User: The target is an anti-sigma factor antagonist from Bacillaceae: MIQLSYSISGEHIVIQLSGDLDIESTELIEQELIPMLEKYQSIRLDFEKVLFVDSSGIGILMFLVQTLQEQNKEITICNVTAEVMEVLKLLQIPEILGESIFA

The starting antibody Fv is: VH: EVQLVQSGAEVKKPGSSVKVSCKASGGTFSKSVISWVRQAPGQGLEWMGVIDISRGTTNYAQKFQGRVTITADESTSTAYMELSSLRSEDTAVYYCARSDDTFLYIQYWGQGTLVTVSS VL: NFMLTQPHSVSESPGKTVTISCTRSSGSSIQMQVQWYQQRPGSAPTTVIYENDKRPSGVPDRFSGSIDSSSNSASLTISGLKTEDEADYYCQSDDILEDILVFGGGTKLTVL

The two are predicted to dock like this:
């Protein structure tokens, strides 16, 4: 079960995700996180505590990033573990979303 | 150094309105977020609402929606809270509460303004 | 839509340690962010902890804060109690989706 915490500075928000990014993450991301982020112009997703992603979780991540980009927001992802980054690279996620969002 | 100085105590009749002022000094008022918090005698703190001065937006606790109006005057660095249709249960100390960072927490508190509503 | 529950009162002797709890009424995948305010009798509140565990400038390091996500709660801990610590203490959190703040009911600390 994934959880989140936040910190805010002006129009910038940092979201720390904790746990597994999978099908059980869908409701949190779609119903809570995306609406929460509408009022911020700069978003950083901190993946330090994301230990596992599967195909459903990757799909949800892509939806989140693309939704924020369509809203003309600055979105970055930081602190991705080597294990999780390997999964993302296998599926070419950095190439699809843009390499620059992974800082 | 940030200071918040509120207007003096008031005695009001039921059905009337009160407008409390909160004059700020220090920091950058135009970028401040100001909440109003009240405290009835012997009771706890109760959040009433907030103004984000840079955006000019307000949000009110549902309990006070329709009775409270929060405004700010940047030329005088003063925030205002007006509460209408006063009742005896509105007797309380009213605090202005400021953040120069985020609405999520309060950095600075005014001294409080006692409003007494008596028949 | 949630409430924050605090004990009505706590007491402890000078020099000892006290912990005041703050429990959110409903669970959430959004972790609580908690502030603590001290109010001495007849005075305005002052901020002693913000963002769960941070102290404003001038607040002694004997004041500390923590959260426990598994129990949906926060704690204010005051070590080396002094008689000047006798006050009411309020926790506060937010509903970031609704842009509102929520205060706990307050805890009266008596230093005996």
């Amino acid at each position: 079960m994934i959880q989140l915490s936040y910190s805010i500075s002006g129009e910038h928000i940092v979201i720390q995700l904790s746990g597994d990014l999978d099908i059980e993450s869908t409701e949190l991301i779609e119903q809570e996180l995306i609406p929460m982020l509408e009022k911020y112009q700069s978003i950083r997703l901190d993946f330090e505590k994301v230990l596992f992603v599967d195909s459903s979780g990757i799909g949800i991540l892509m939806f989140l990033v693309q939704t924020l980009q369509e809203q003309n927001k600055e979105i970055t992802i930081c602190n991705v573990t080597a294990e999780v980054m390997e999964v993302l690279k296998l599926l070419q996620i950095p190439e699809i979303l843009g390499e620059s969002i992974f800082a | 150094e940030v200071q918040l100085v509120q207007s003096g105590a008031e005695v009001k009749k039921p059905g009337s309105s009160v407008k409390v002022s909160c004059k700020a000094s220090g920091g950058t008022f135009s970028k401040s977020v100001i909440s109003w918090v009240r405290q009835a005698p012997g009771q706890g703190l109760e959040w009433m609402g907030v103004i984000d001065i840079s955006r000019g937006t307000t949000n009110y606790a549902q309990k006070f929606q329709g009775r409270v109006t929060i405004t700010a005057d940047e030329s005088t660095s003063t925030a205002y809270m007006e509460l209408s249709s006063l009742r005896s249960e509105d007797t309380a100390v009213y605090y202005c509460a400021r953040s120069d960072d985020t609405f999520l927490y309060i950095q600075y508190w005014g001294q409080g303004t006692l409003v007494t509503v008596s028949s | 839509n949630f409430m924050l529950t605090q004990p009505h009162s706590v007491s402890e002797s000078p020099g000892k340690t006290v912990t005041i709890s703050c429990t959110r009424s409903s669970g959430s995948s959004i972790q609580m962010q908690v502030q603590w305010y001290q109010q001495r009798p007849g005075s305005a509140p002052t901020t002693v902890i913000y963002e769960n565990d941070k102290r404003p400038s001038g607040v002694p390091d004997r004041f500390s804060g923590s959260i426990d996500s598994s129990s949906n709660s926060a704690s204010l801990t005051i070590s080396g109690l002094k008689t000047e610590d006798e006050a009411d203490y309020y926790c506060q959190s937010d509903d970031i989706l609704e842009d509102i703040l929520v205060f706990g009911g307050g805890t009266k600390l008596t230093v005996l």

Where do they meet?

Advisor: Along the target's strand from Gln3 to Ser9 and a helical face bearing Leu28, Glu32, Met36 and Lys39. CDR-L1 pairs with the strand's backbone, CDR-L3 covers Tyr6 and the helical face, and CDR-H3 reaches Tyr6 and Ile8. However plausible, all structures and binding effects here are computed, not measured.

Antibody residues carry H: or L:, target residues have no prefix, and numbering is sequential along each chain. Each step is compared with the parent sequence, the best design so far.

User: What do H:D101Y, H:F103W, L:I30V and L:I96Y do?

Advisor: The variant ranks far lower. L:Tyr96 keeps isoleucine's contacts with Tyr6 and Met36 and hydrogen-bonds to Glu32, while H:Tyr101 gains a backbone bond with Gly10. These contacts don't explain the drop.

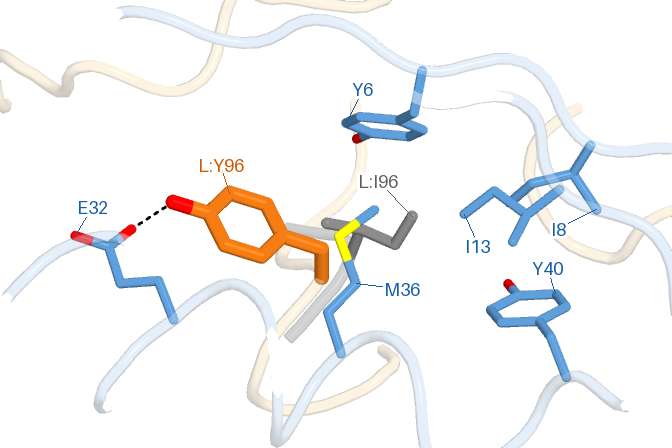
L:I96Y, old side chain gray and new orange, with target residues including Tyr6, Glu32 and Met36 in blue. These views use one predicted model apiece and draw its polar contacts as dashes; the description keeps to bonds found in a majority of the models.

User: And H:R55P, H:F103H, L:I96F and L:D99L?

Advisor: They rank much lower. L:Phe96 additionally reaches Ile15 and H:His103 meets Ile8, but L:Leu99 cannot keep aspartate's salt bridge to Lys39. L:Gln33 also loses its bond to Tyr6's backbone, so polar losses may outweigh the added packing.

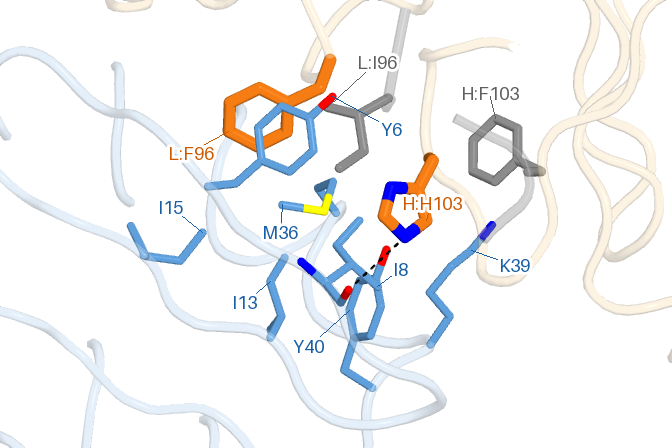
L:I96F and H:F103H with Tyr6, Ile8, Ile15 and Met36.

User: How about L:I30V, L:Q31W, L:L97W and L:D99N?

Advisor: This step ranks far lower, with no reliable placement on the target. Two bulky tryptophans may crowd the places where L:Gln31 meets the strand and L:Leu97 meets Glu32 and Met36.

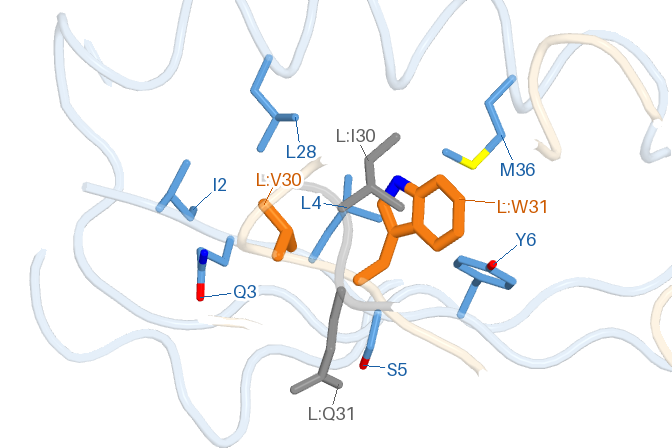
L:Q31W and L:I30V, overlaid on the parent's pose, beside Leu4, Ser5 and Tyr6.

User: What follows from H:L104D and L:I30N?

Advisor: A far lower rank, and an uncertain binding geometry. In the parent sequence, these two hydrophobic side chains together cover Leu4, Tyr6 and Ile8. Polar replacements are probably costly to bury there.

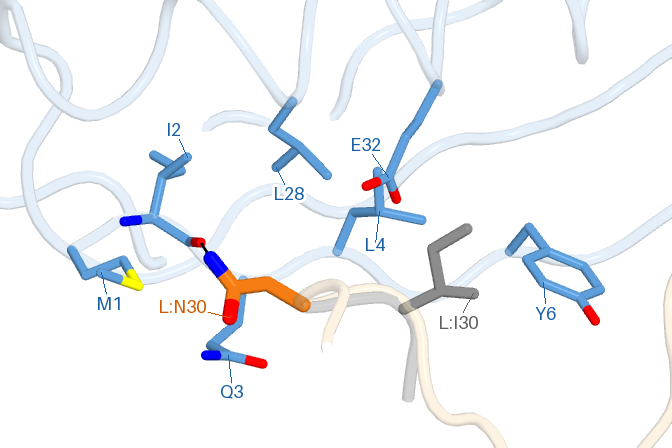
L:I30N near Leu4, Tyr6 and Leu28.

User: What about H:T102W, L:S28Y, L:S29Y and L:D94W?

Advisor: That combination ranks much lower. L:Tyr29 adds contacts with Met1 and Glu32 but forfeits the backbone bond with Leu4. L:Trp94 loses aspartate's hydrogen bond to Tyr6, and H:Trp102 trades Ile8 for Gly10. The large rings seem to disrupt the fit along the strand.

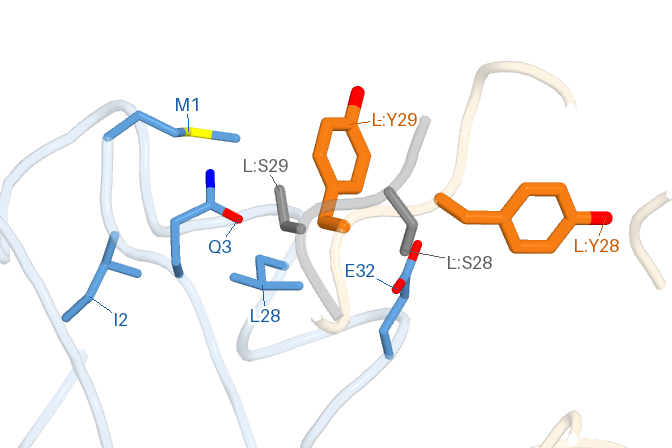
L:S29Y and L:S28Y with Met1, Leu28 and Glu32.

User: And H:R55I, H:T102Y and L:S28G?

Advisor: The design ranks far lower. H:Tyr102 only grazes Ile8, where threonine rests firmly. Elsewhere, L:Ile30 leaves Leu4 and L:Leu97 leaves Glu32, suggesting a wider loosening.

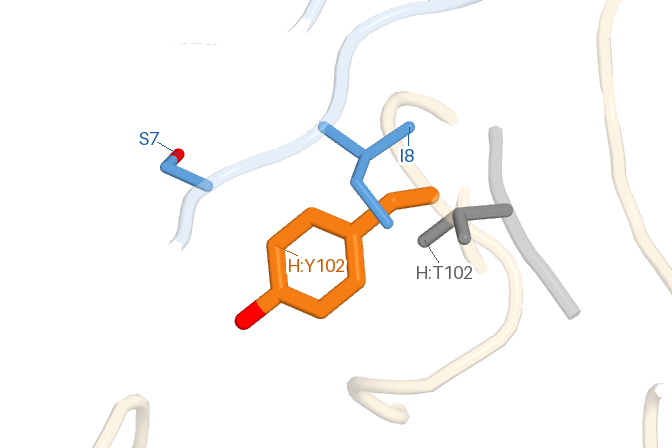
H:T102Y beside Ser7 and Ile8.

User: How do L:S28G, L:Q31E and L:D94W fare?

Advisor: They rank lower. L:Glu31 preserves glutamine's contacts with Leu4 and Ser5, but L:Trp94 again gives up the Tyr6 hydrogen bond. That is the likeliest cost, since tryptophan has no side-chain oxygen to accept it.

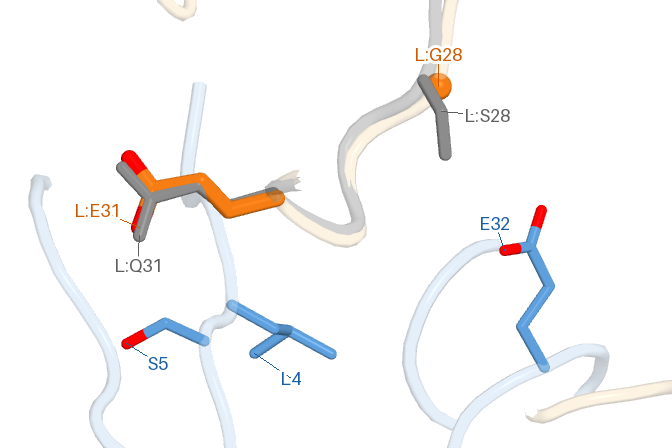
L:Q31E and L:S28G with Leu4, Ser5 and Glu32.

User: What of H:T102N, H:Q107E, L:Q31E and L:Q33N?

Advisor: The rank is about level, so the parent sequence stays. The shorter L:Asn33 still touches Tyr6 but no longer bonds to its backbone, while H:Asn102 exchanges packing against Ile8 for a bond to that residue's backbone. The effects may cancel.

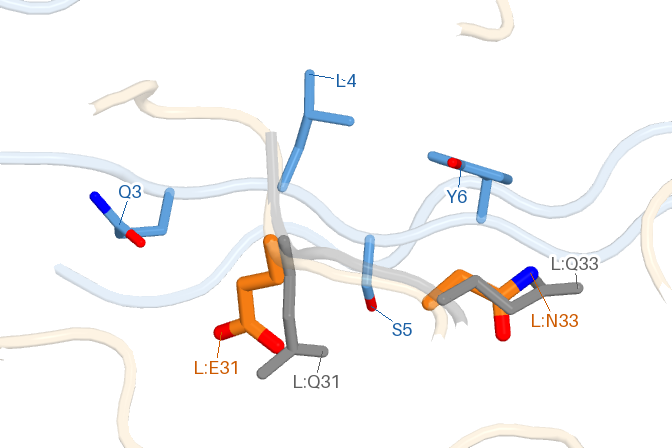
L:Q31E and L:Q33N along Gln3 to Tyr6.

User: And H:V33A, H:T102N and L:S29N?

Advisor: This ranks higher, and all three changes carry forward. L:Asn29 retains serine's Leu4 backbone bond and Leu28 contact while adding Gln3. H:Asn102 stays against Ile8, neighbouring H:Asp101 gains a backbone bond with Gly10, and H:Ala33 makes no lasting contact. A better hold at both ends of the strand may be the reason.

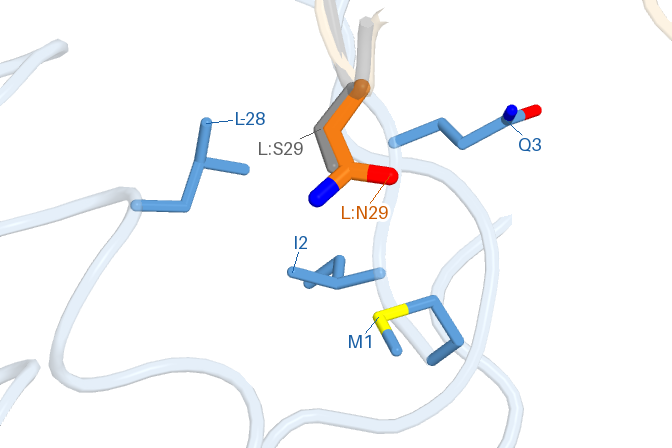
L:S29N with Ile2, Gln3 and Leu28.

User: What happens with L:I96W and L:L97H?

Advisor: The rank hardly moves, and neither is kept. L:Trp96 still covers Tyr6 and Met36 but loses a backbone hydrogen bond to Lys39, and L:His97 leaves Met36. New bonds from L:Ser28 to Glu32 and L:Asn29 to Ile2 may compensate.

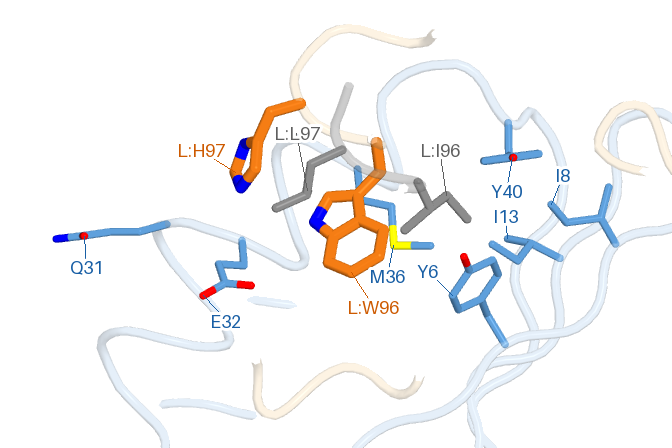
L:I96W and L:L97H near Tyr6, Glu32 and Met36.

User: And with H:N102F, L:N29Y, L:I96L and L:D99Y?

Advisor: The result ranks far lower. H:Phe102 reaches Tyr40 and L:Tyr29 reaches Met1, but the salt bridge and hydrogen bond to Lys39 disappear, as does H:Asp101's bond with Gly10. Extra aromatic surface apparently fails to repay those losses.

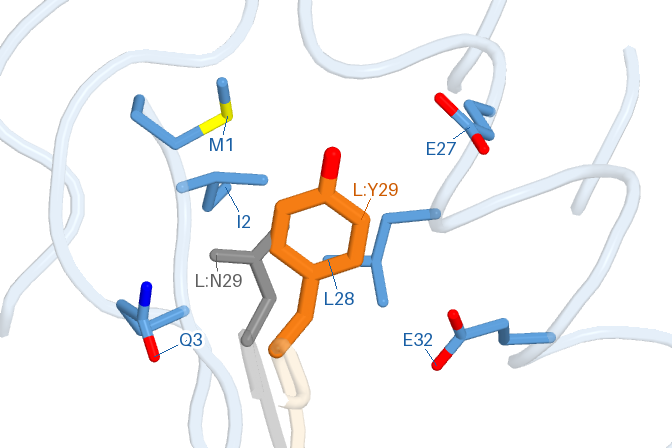
L:N29Y with Met1, Gln3 and Leu28.

User: Where do H:R55S, H:L104I and L:D99N rank?

Advisor: Lower than the parent sequence. There, H:Arg55 bonds to Gly10's backbone and lies against Tyr40, both seemingly beyond serine's reach. H:Ile104 merely brushes Tyr6 and Ile8, and neutral L:Asn99 touches Lys39 without a salt bridge. Any of these could contribute.

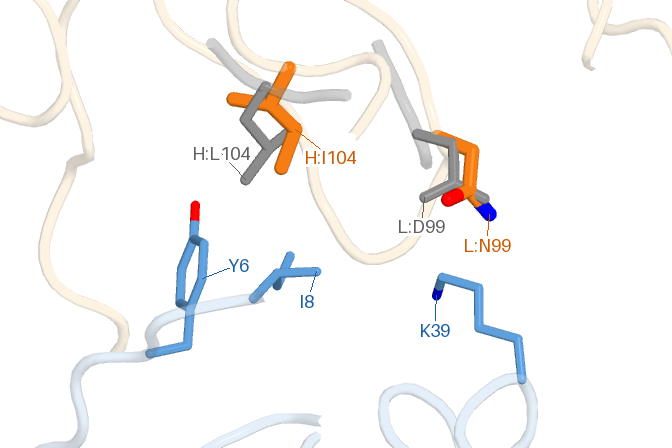
H:L104I and L:D99N with Tyr6, Ile8 and Lys39.

User: How about H:R55K, H:N102S, L:I30Y and L:D99N?

Advisor: They rank about the same and are not carried forward. L:Tyr30 keeps Leu4 and Tyr6, adding Leu28 and a hydrogen bond to Glu32. H:Lys55 and L:Asn99 both hydrogen-bond to Lys39, perhaps helping offset the lost arginine contacts and salt bridge.

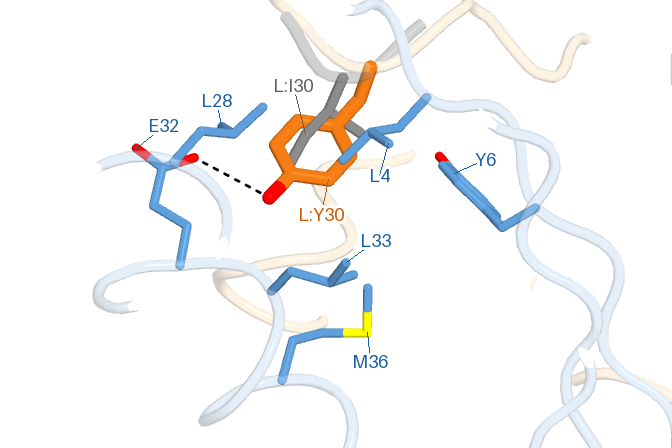
L:I30Y among Leu4, Tyr6, Leu28 and Glu32.

User: What do L:I30V, L:Q31E, L:E98K and L:D99I give?

Advisor: A design that ranks higher and becomes the parent sequence. L:Lys98 forms a salt bridge with Glu32, which the former glutamate would tend to repel, while L:Ile99 abandons Lys39. L:Val30 and L:Glu31 preserve the strand contacts, and L:Asn29 gains a bond to Ile2's backbone. The new charge pair may help outweigh losses that include H:Leu104's contact with Ile8 and H:Asp101's bond with Gly10.

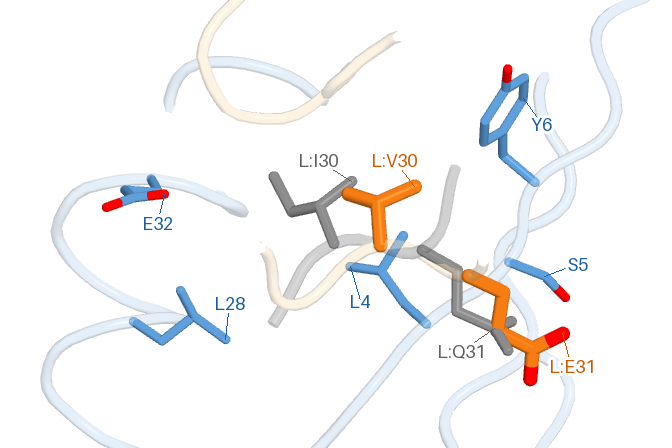
L:I30V and L:Q31E beside Leu4, Ser5 and Tyr6.

User: And H:R55M, H:L104W, L:V30F and L:Q33K?

Advisor: This step ranks much lower. H:Trp104 and L:Phe30 touch more of the target, but H:Met55 loses arginine's hold on Gly10, Lys39 and Tyr40, and L:Lys33 lacks glutamine's bond to Tyr6. L:Leu97 also shifts from Leu4 and Leu28 to Met36, possibly through crowding.

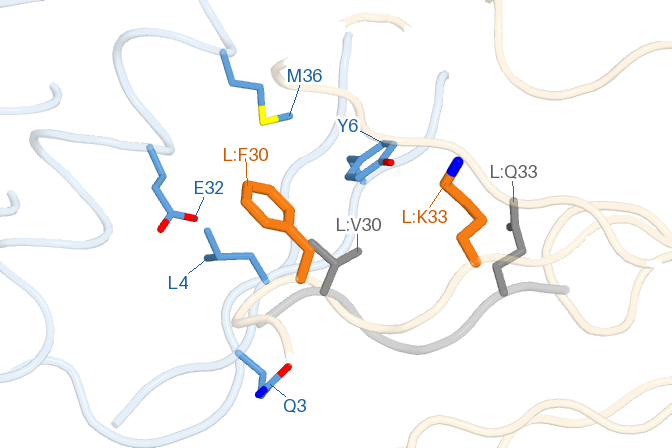
L:V30F and L:Q33K with Leu4, Tyr6 and Met36.

User: What about H:G56D and H:Y105R?

Advisor: The pair ranks higher, and both are kept. The contacts offer little explanation: H:Asp56 only skims Lys39, H:Arg105 stays off the target, and L:Gln33 loses its Tyr6 bond. Attraction between aspartate and lysine is one possibility.

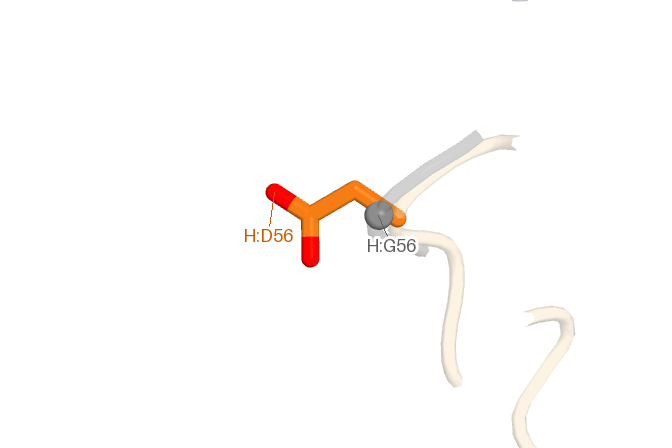
H:G56D, with no target residue near enough to draw.

User: And H:R55S, L:N29S and L:I96V?

Advisor: Together they rank far lower. L:Val96 still meets Tyr6 and Met36, so the serines are likelier causes. H:Ser55 loses Gly10, Lys39 and Tyr40, and L:Ser29 loses asparagine's bond to Ile2's backbone.

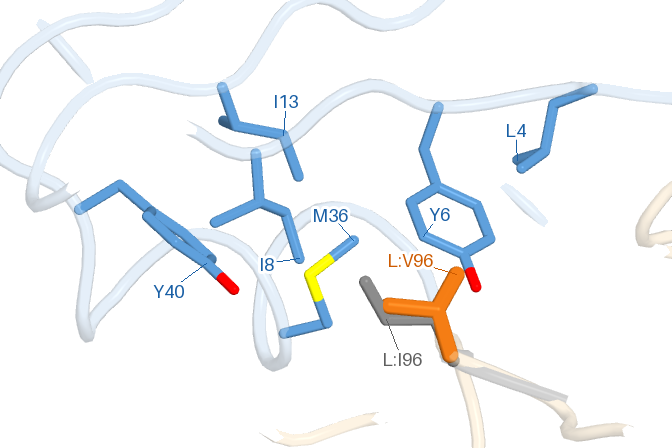
L:I96V near Tyr6, Ile8 and Met36.

User: Which design is best overall?

Advisor: The one carrying H:V33A, H:G56D, H:T102N, H:Y105R, L:S29N, L:I30V, L:Q31E, L:E98K and L:D99I. It ranks far higher than the start, with a confidently predicted interface.

Its sequence is: VH: EVQLVQSGAEVKKPGSSVKVSCKASGGTFSKSAISWVRQAPGQGLEWMGVIDISRDTTNYAQKFQGRVTITADESTSTAYMELSSLRSEDTAVYYCARSDDNFLRIQYWGQGTLVTVSS VL: NFMLTQPHSVSESPGKTVTISCTRSSGSNVEMQVQWYQQRPGSAPTTVIYENDKRPSGVPDRFSGSIDSSSNSASLTISGLKTEDEADYYCQSDDILKIILVFGGGTKLTVL

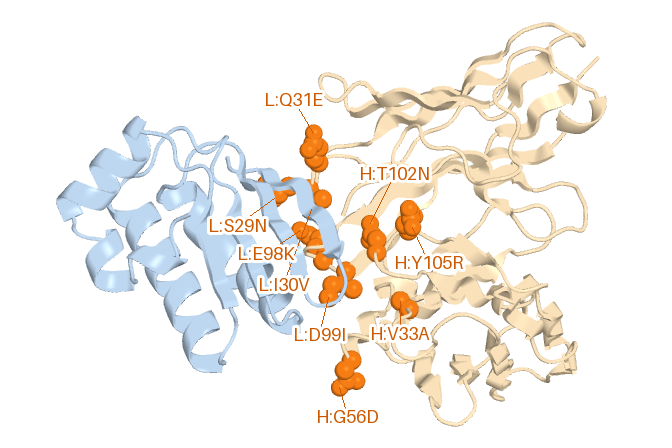
The final complex, target pale blue and antibody pale orange, with changed side chains as orange spheres.

User: What does this target want from a binder?

Advisor: The predictions favor backbone pairing with Leu4 through L:Asn29 and L:Glu31, with the asparagine also bonding to Ile2. Around Tyr6 they favor hydrophobic side chains, as in L:Val30, L:Ile96 and H:Leu104, plus a small hydrogen-bond acceptor, L:Asp94. On the helical face, L:Leu97 supplies nonpolar packing and L:Lys98 a positive partner for Glu32, while the long, polar H:Arg55 links Gly10, Lys39 and Tyr40. The salt bridge to Lys39 appears replaceable.

Because the changes come in groups, each preference is an inference. The predictions discourage making H:Leu104 and L:Ile30 polar together, putting tryptophan in place of L:Asp94, and replacing H:Arg55 with an uncharged residue. A single new aromatic is sometimes tolerated, but exchanging hydrogen bonds for several bulky rings repeatedly ranks lower.